# Reviewing a nanobody against a MobA-like NTP transferase domain

An arginine on one of the target's helices stood out at this site, met by both CDR1 and CDR3 of the starting nanobody. The target was a bacterial MobA-like NTP transferase domain-containing protein.

Target sequence: MQRITGILLAAGSGTRFGGNKLLASLDNGVAVGVKSVRQLRSVLEEVVVVIRPADADLQRLLAGESVILVPCPRAHEGMGASLACGIAAAHAADAWLIALADMPYISTPTLQQLAGALQAGRELVAPVYSGQRGHPVGFSSDYRTELLALPKTGGARSVLTRYENRITLVATNDPGILHDIDEQSDLPSPATS

Starting nanobody: QVQLAESGGGLVQAGGSLRLSCAASGRGADFNWMGWFRQAPGKERDFVAGIEVRFNFTYYADSVKGRFTITRDNYKNTLYLQMDSLKPEDTAVYYCKGHYYVRGELTTSDVWGQGTLVTVSS

This is the structural model for those sequences.
């Protein structure tokens, strides 16, 4: 069986939210960042969480959540740098499922479909809801060099665009693949998962 | 099928030490994370210490850093918590947790022990 590692990008600033949105509670009292971790952890053997260096609040929040915390000194350079940190930490994986920590509404069946496609040998996978491609996205280790080089070329979207004809699209009825927490008004969670 | 059993709890005076053990039994489970949680009367179950099994990364709650040490014996399939410099506020029921992955089914599961009482007198 291929080893699939989840990479959860959690080093963003949340400028429009007025604070660290990953610490904010959803309507069931669970923090956004905790919910996002638990989604991946319910399906994947290993989850790496990429955080800003010295993010004490997020480290305390996630300490008991069965993950590997990776401080990324270059996180200020952008999402591509954060992703490269995560790929480097998960270098032994056969494939990666790359998720955003501010998207806590992705369903377990969606994650299982994506991980299952990677285990079946698909190189590049992404979910689709109502004709729109969403998150998380999966990459086989064949893409390691390009993902490690991202700090110069932008985020994972640039790789998806370059290889669009190789993407295995996973149809889903899960609107959570498109739903991030960006403002205070995005709380409490909609009934979508 | 998979079970966890804690032992080593008891009454100890402040400043003393205890060592908790958590024995895993049953076949077919590969724990990838194990840890200790505690619940004082009337409070939520709180994280104490954890170990990520593959790379041996350890994590501790701030309240126990420097006083508690988590270790694991792969041969005996047993998790330990060495608790030194105990304080009355450490009084709680201590629970062992194992988190394991069922490869091929794309699912994980949590297993909890029944708990062992630690009482720290002043």
């Amino acid at each position: 069986m291929q080893r699939i590692t989840g990479i959860l990008l959690a080093a963003g600033s949340g400028t429009r939210f007025g604070g660290n949105k990953l610490l904010a509670s959803l309507d069931n009292g669970v923090a956004v960042g905790v919910k996002s971790v638990r989604q991946l952890r319910s399906v994947l053997e290993e989850v790496v969480v990429v955080i800003r260096p010295a993010d004490a609040d997020l480290q305390r929040l996630l300490a008991g959540e069965s993950v590997i915390l990776v401080p990324c000194p270059r996180a200020h350079e952008g999402m591509g740098a954060s992703l490269a940190c995560g790929i480097a930490a998960a270098h032994a994986a056969d494939a990666w499922l790359i998720a955003l920590a501010d998207m806590p509404y992705i369903s377990t069946p969606t994650l299982q479909q994506l991980a299952g496609a990677l285990q079946a040998g698909r190189e590049l996978v992404a979910p689709v809801y109502s004709g729109q491609r969403g998150h998380p996205v999966g990459f086989s280790s064949d893409y390691r060099t390009e993902l490690l080089a991202l700090p110069k070329t932008g985020g994972a979207r640039s790789v998806l665009t370059r290889y669009e004809n190789r993407i295995t699209l996973v149809a889903t009825n899960d609107p959570g693949i498109l739903h991030d927490i960006d403002e205070q008004s995005d709380l409490p969670s909609p009934a979508t998962s | 099928q998979v079970q966890l059993a804690e032992s080593g709890g008891g009454l100890v005076q402040a400043g003393g030490s205890l060592r908790l053990s958590c024995a895993a039994s049953g076949r077919g489970a590969d724990f990838n994370w194990m840890g200790w949680f505690r619940q004082a009367p009337g409070k939520e179950r709180d994280f104490v210490a954890g170990i990520e099994v593959r790379f041996n990364f350890t994590y501790y709650a701030d309240s126990v850093k420097g006083r508690f040490t988590i270790t694991r014996d792969n041969y005996k399939n047993t998790l330990y918590l060495q608790m030194d410099s105990l304080k009355p506020e450490d009084t709680a029921v201590y629970y062992c947790k194992g988190h394991y992955y069922v490869r091929g089914e794309l699912t994980t599961s949590d297993v909890w022990g029944q708990g062992t009482l630690v009482t720290v007198s002043s």

That arginine was R41, and the site also included the target's acidic pair E45 and E46 and its hydrophobic strand residues I68 and L69. Numbering is sequential along each chain and follows no antibody scheme. All structures and outcomes here were computed, and none was measured.

## Step 1. T to G at position 108

In CDR3, T108 lay against target S42 and hydrogen-bonded to the backbone of R41 and S42. With glycine there, computed binding went down sharply, and the nanobody could not be placed reliably. Losing the hydroxyl and loosening the backbone probably removed an anchor.

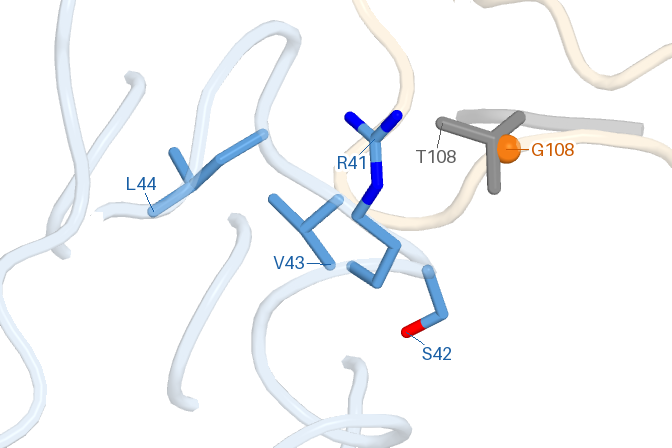
T to G at position 108, overlaid on the earlier pose, with the old side chain gray, the new residue orange and target R41, S42, V43 and L44 blue. Here and below, any dashes link polar atoms that lie close in one sampled model; the discussion ignores those that don't recur across predictions.

## Step 2. T to L at position 108

Leucine next replaced the same threonine beside target R41 and S42. This variant ranked far lower than the start and had no dependable pose. Neither glycine nor leucine offers a side-chain hydrogen bond, which suggests that the target backbone here favored a small polar partner.

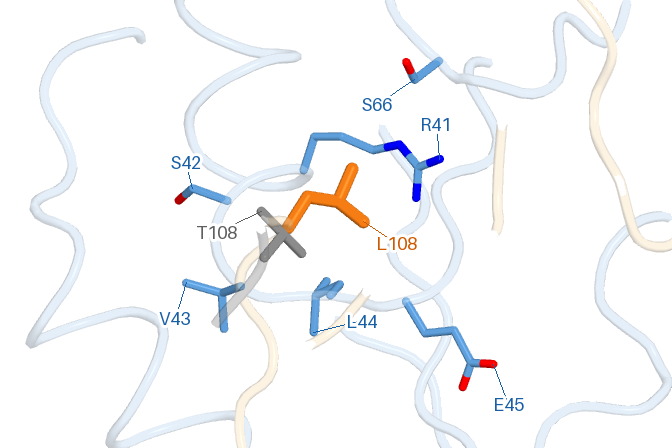
T to L at position 108, overlaid on the earlier pose near target R41, S42, E45 and S66.

## Step 3. Y to L at position 101

Y101 of CDR3 rested on target L44 and E45. Leucine made the modelled interaction much weaker, leaving the binding arrangement uncertain. Its shorter, branched side chain may have fitted this loop poorly.

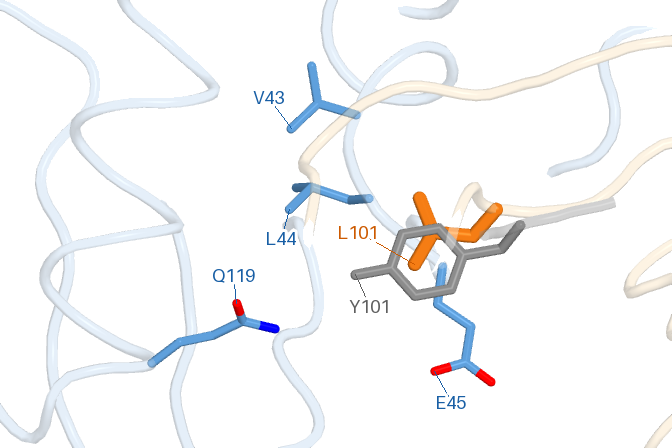
Y to L at position 101, set on the earlier pose beside target V43, L44, E45 and Q119.

## Step 4. N to E at position 32

In CDR1, N32 hydrogen-bonded to target R41 and the backbone of E45. Glutamate was predicted to be very harmful, and no trustworthy complex emerged. Although it might have paired with R41, it could not donate a hydrogen bond as the amide could, and target E45 may have repelled it.

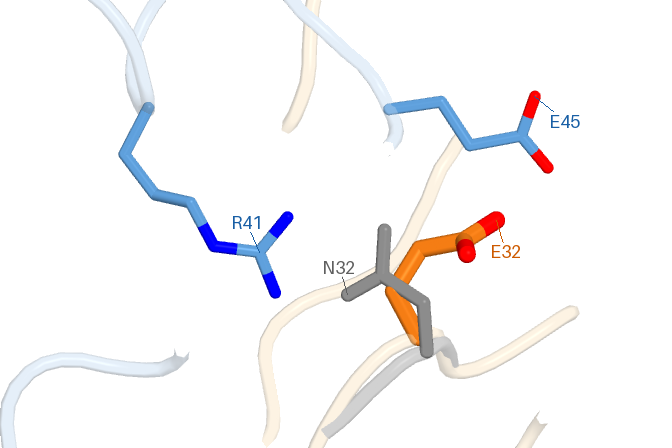
N to E at position 32, set on the earlier pose with target R41 and E45.

## Step 5. E to D at position 105

This edit shortened E105, a CDR3 residue that only grazed target Q112. The modelled interface deteriorated badly, with no reliable placement. So slight an original contact did not explain the loss.

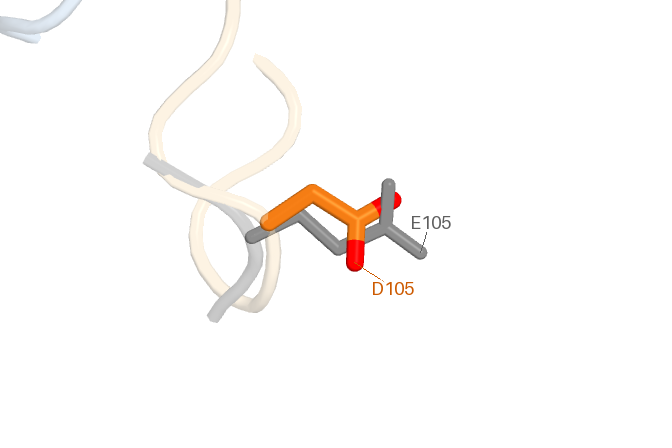
E to D at position 105, with no target residue near enough to draw.

## Step 6. Y to T at position 101

Threonine kept a hydroxyl but removed the ring that lay on target L44 and E45. Computed binding went far down, and the pose was unresolved. Like leucine, threonine is branched and shorter than tyrosine, so reach or shape may have been lacking.

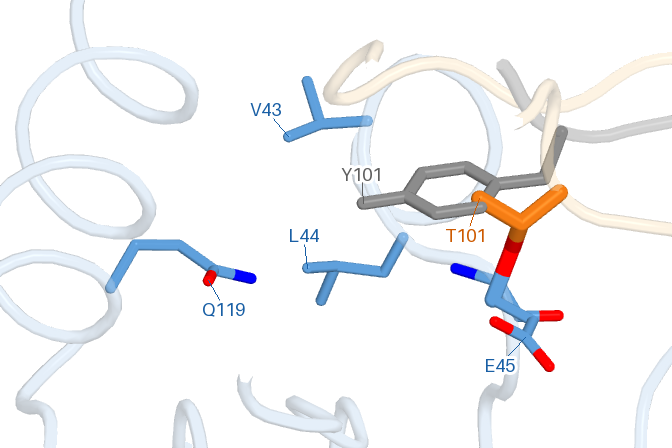
Y to T at position 101, with target V43, L44, E45 and Q119.

## Step 7. F to Y at position 55

F55 of CDR2 leaned on target I68. With tyrosine the modelled interaction got stronger, and the edit was carried forward in the best design so far.

Y55 still contacted I68, while binder K97 now sat near the like-charged target R41. Neither observation explained the gain, though the added hydroxyl may have suited a partly exposed edge of the hydrophobic patch.

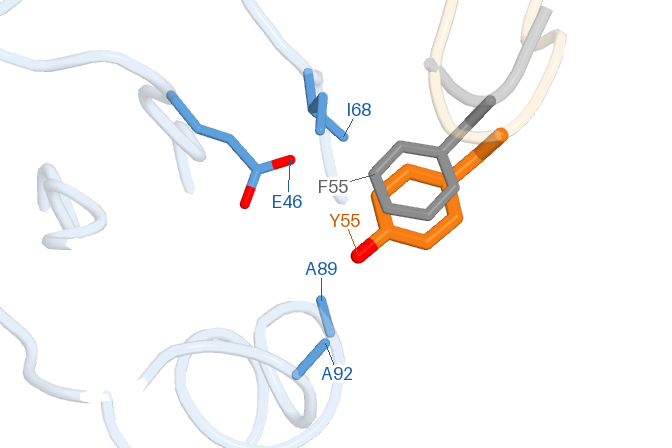
F to Y at position 55, with target E46, I68, A89 and A92.

## Step 8. W to S at position 33

W33 of CDR1 covered target G64 and S66. The serine variant ranked far below the best design so far and found no convincing pose. Such small target residues leave backbone open to a broad ring, and serine probably could not fill the space.

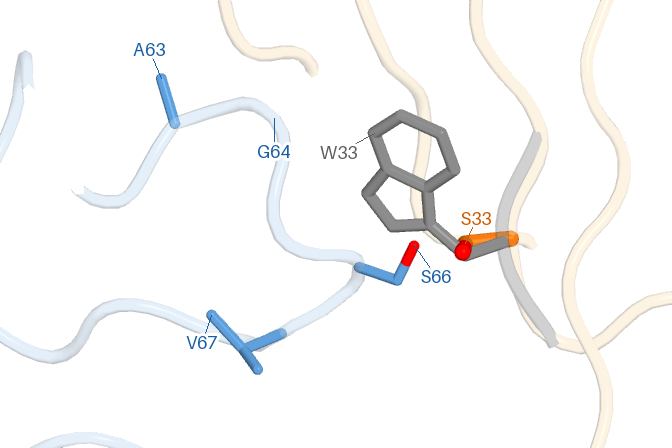
W to S at position 33, overlaid on the earlier pose by target A63, G64, S66 and V67.

## Step 9. G to A at position 104

G104 in CDR3 made only faint contact with target M1. Adding a methyl group weakened the modelled interaction greatly and left the placement in doubt. The loop may have needed a backbone turn that glycine adopts more easily.

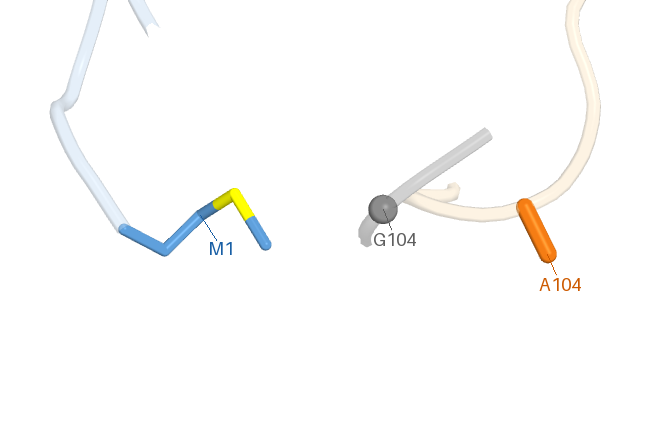
G to A at position 104, set on the earlier pose near target M1.

## Step 10. E to L at position 105

Leucine removed the charge of binder E105, which brushed target Q112. The edit was predicted to be harmless but was not kept. L105 touched Q112 just as lightly. The charge therefore seemed dispensable, and aspartate's earlier effect may have come from altering the loop's shape.

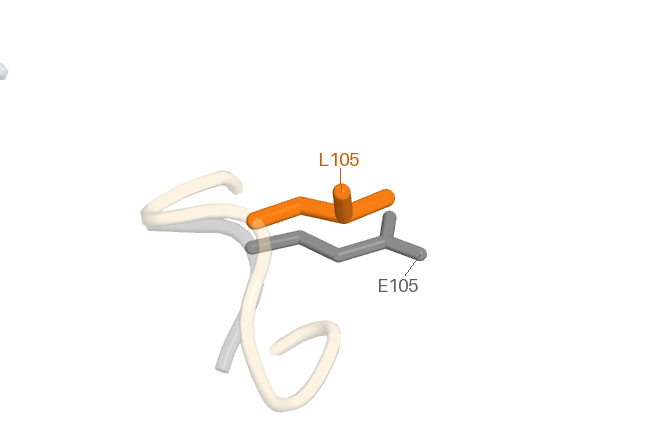
E to L at position 105, with no target residue within drawing range.

## Step 11. L to D at position 106

L106 of CDR3 nestled against target Q112, A115 and Q119, its backbone hydrogen-bonded to Q112. Aspartate sent computed binding steeply down, and no credible pose remained. Partly burying a charge against this helix was probably costly.

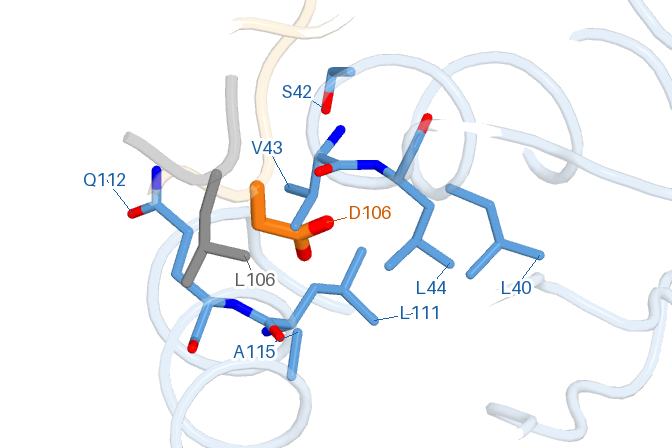
L to D at position 106, overlaid on the earlier pose near target V43, L111, Q112 and A115.

## Step 12. L to F at position 106

Phenylalanine put a ring where leucine met target Q112, A115 and Q119. Computed binding was about unchanged, so leucine stayed. F106 preserved those contacts and the backbone bond, and also reached target G116. The helix apparently accepted either hydrophobic residue without rewarding extra bulk.

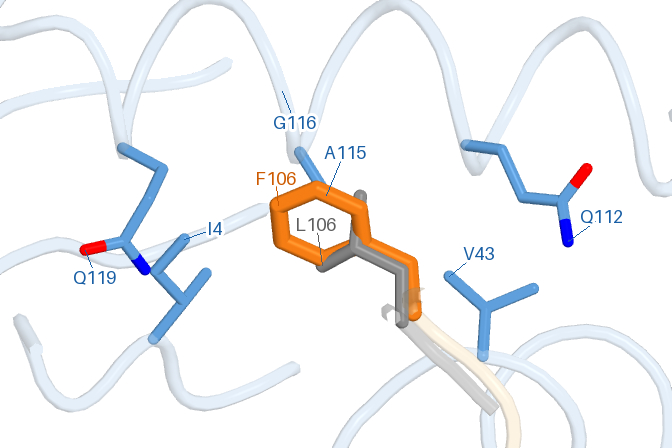
L to F at position 106, with target Q112, A115, G116 and Q119.

## Step 13. Y to M at position 101

Methionine replaced the tyrosine lying across target L44 and E45. The variant ranked about level with the best design so far, and tyrosine was retained.

M101 held both contacts. Binder H99 gained a hydrogen bond to target R41 and contact with E45, and binder T107 bonded to target Q112. A long, flexible chain seemed able to stand in for the ring where leucine and threonine could not.

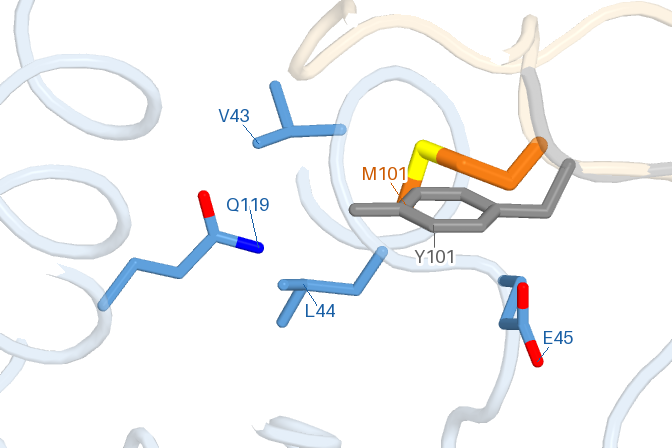
Y to M at position 101, with target V43, L44, E45 and Q119.

## Step 14. Y to H at position 59

Y59 of CDR2 pressed against target L69 and hydrogen-bonded to its backbone. With histidine, the modelled interface deteriorated severely and its geometry became uncertain. The smaller ring probably fell short of the strand and offered less hydrophobic surface.

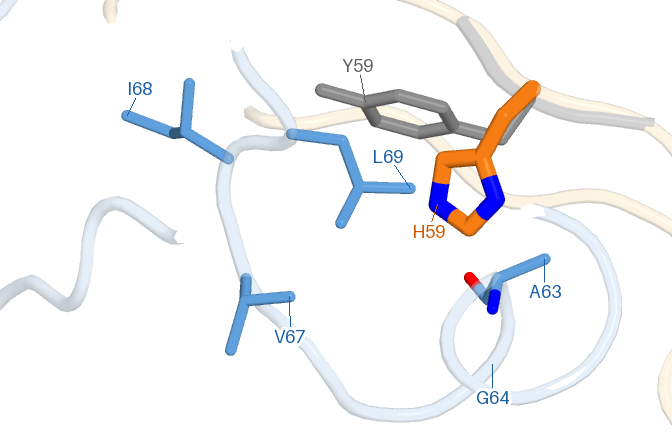
Y to H at position 59, set on the earlier pose beside target V67, I68 and L69.

## Step 15. R to L at position 54

R54 of CDR2 formed salt bridges with target E45 and E46 while lying against the like-charged R3. Leucine was predicted to be strongly harmful, yielding no dependable complex. Attraction to the acidic pair likely outweighed any repulsion from R3.

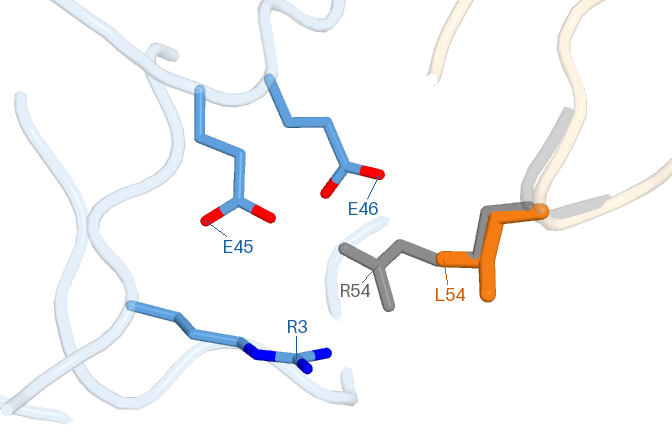
R to L at position 54, overlaid on the earlier pose with target R3, E45 and E46.

## Step 16. E to L at position 52

E52 of CDR2 touched target I68 and sat near E46, another negative charge. The leucine variant ranked far lower and could not be positioned with confidence. Removing the charge was not sufficient, perhaps because a branched, nonpolar group fitted poorly beside E46.

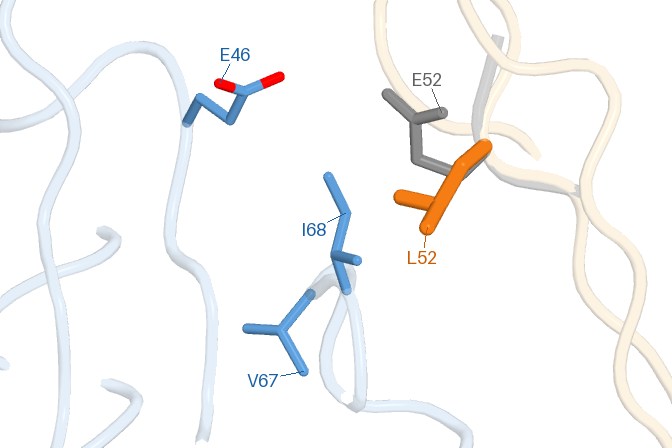
E to L at position 52, set on the earlier pose with target E46, V67 and I68.

## Step 17. D to Y at position 110

D110 of CDR3 lay at the fringe of target R41. The modelled interaction got much weaker with tyrosine, and no clear pose emerged. The acid may have helped balance the arginine's charge, or the ring may have crowded it.

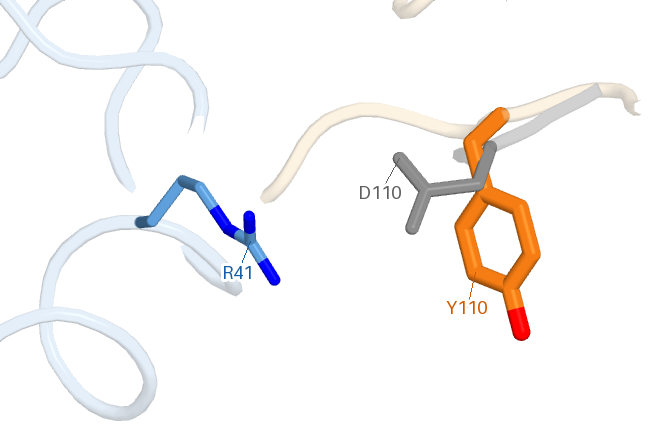
D to Y at position 110, overlaid on the earlier pose next to target R41.

## Step 18. E to N at position 52

Asparagine replaced the glutamate that met target I68 and approached E46. The modelled interface improved, and the edit was kept. N52 still touched I68 and now hydrogen-bonded to E46. Leucine had also removed the charge, so the benefit probably lay in exchanging repulsion for a compact hydrogen-bond donor.

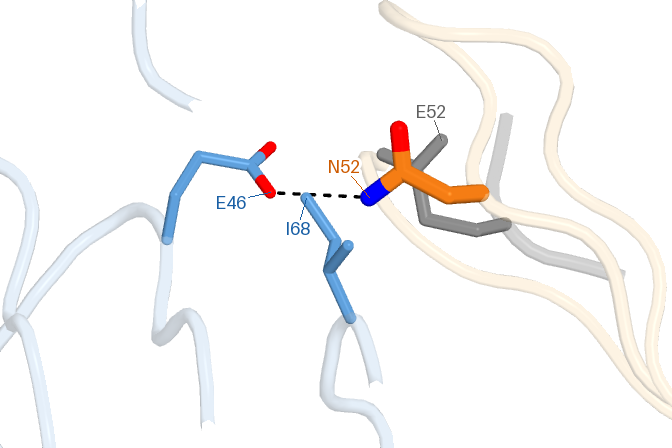
E to N at position 52, with target E46 and I68.

## The best design

The best design overall combined F to Y at position 55 with E to N at position 52. It ranked far higher than the start, and its interface was predicted with moderate confidence.

Final nanobody: QVQLAESGGGLVQAGGSLRLSCAASGRGADFNWMGWFRQAPGKERDFVAGINVRYNFTYYADSVKGRFTITRDNYKNTLYLQMDSLKPEDTAVYYCKGHYYVRGELTTSDVWGQGTLVTVSS

In this model, binder Y55 also contacted target H91 and A92, hydrogen-bonding to the latter's backbone. Binder Y101 bonded to target Q119, and binder D110 formed a salt bridge with target R41.

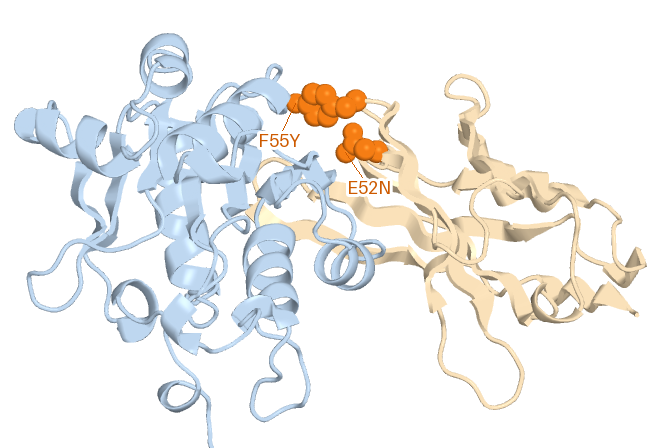
The final complex, with the target pale blue, the binder pale orange and the edited side chains N52 and Y55 as orange spheres.

## What this target wants

Around the target's acidic pair, the predictions favored a binder with hydrogen-bond donors and positive charge: asparagine at 32 and 52, and arginine at 54. They favored tyrosines at 55 and 59 along target I68 and L69, and tryptophan at 33 over the adjoining loop.

In CDR3, they favored threonine at 108 and aspartate at 110 near target R41, tyrosine or methionine at 101, leucine or phenylalanine at 106, and glycine at 104.

They argued against acids at binder positions 32, 52 and 106, leucine at the polar contacts 52, 54 and 108, smaller side chains at 33 and 59, and short, branched ones at 101. Even peripheral positions called for care, since 105 tolerated leucine in the models but not aspartate.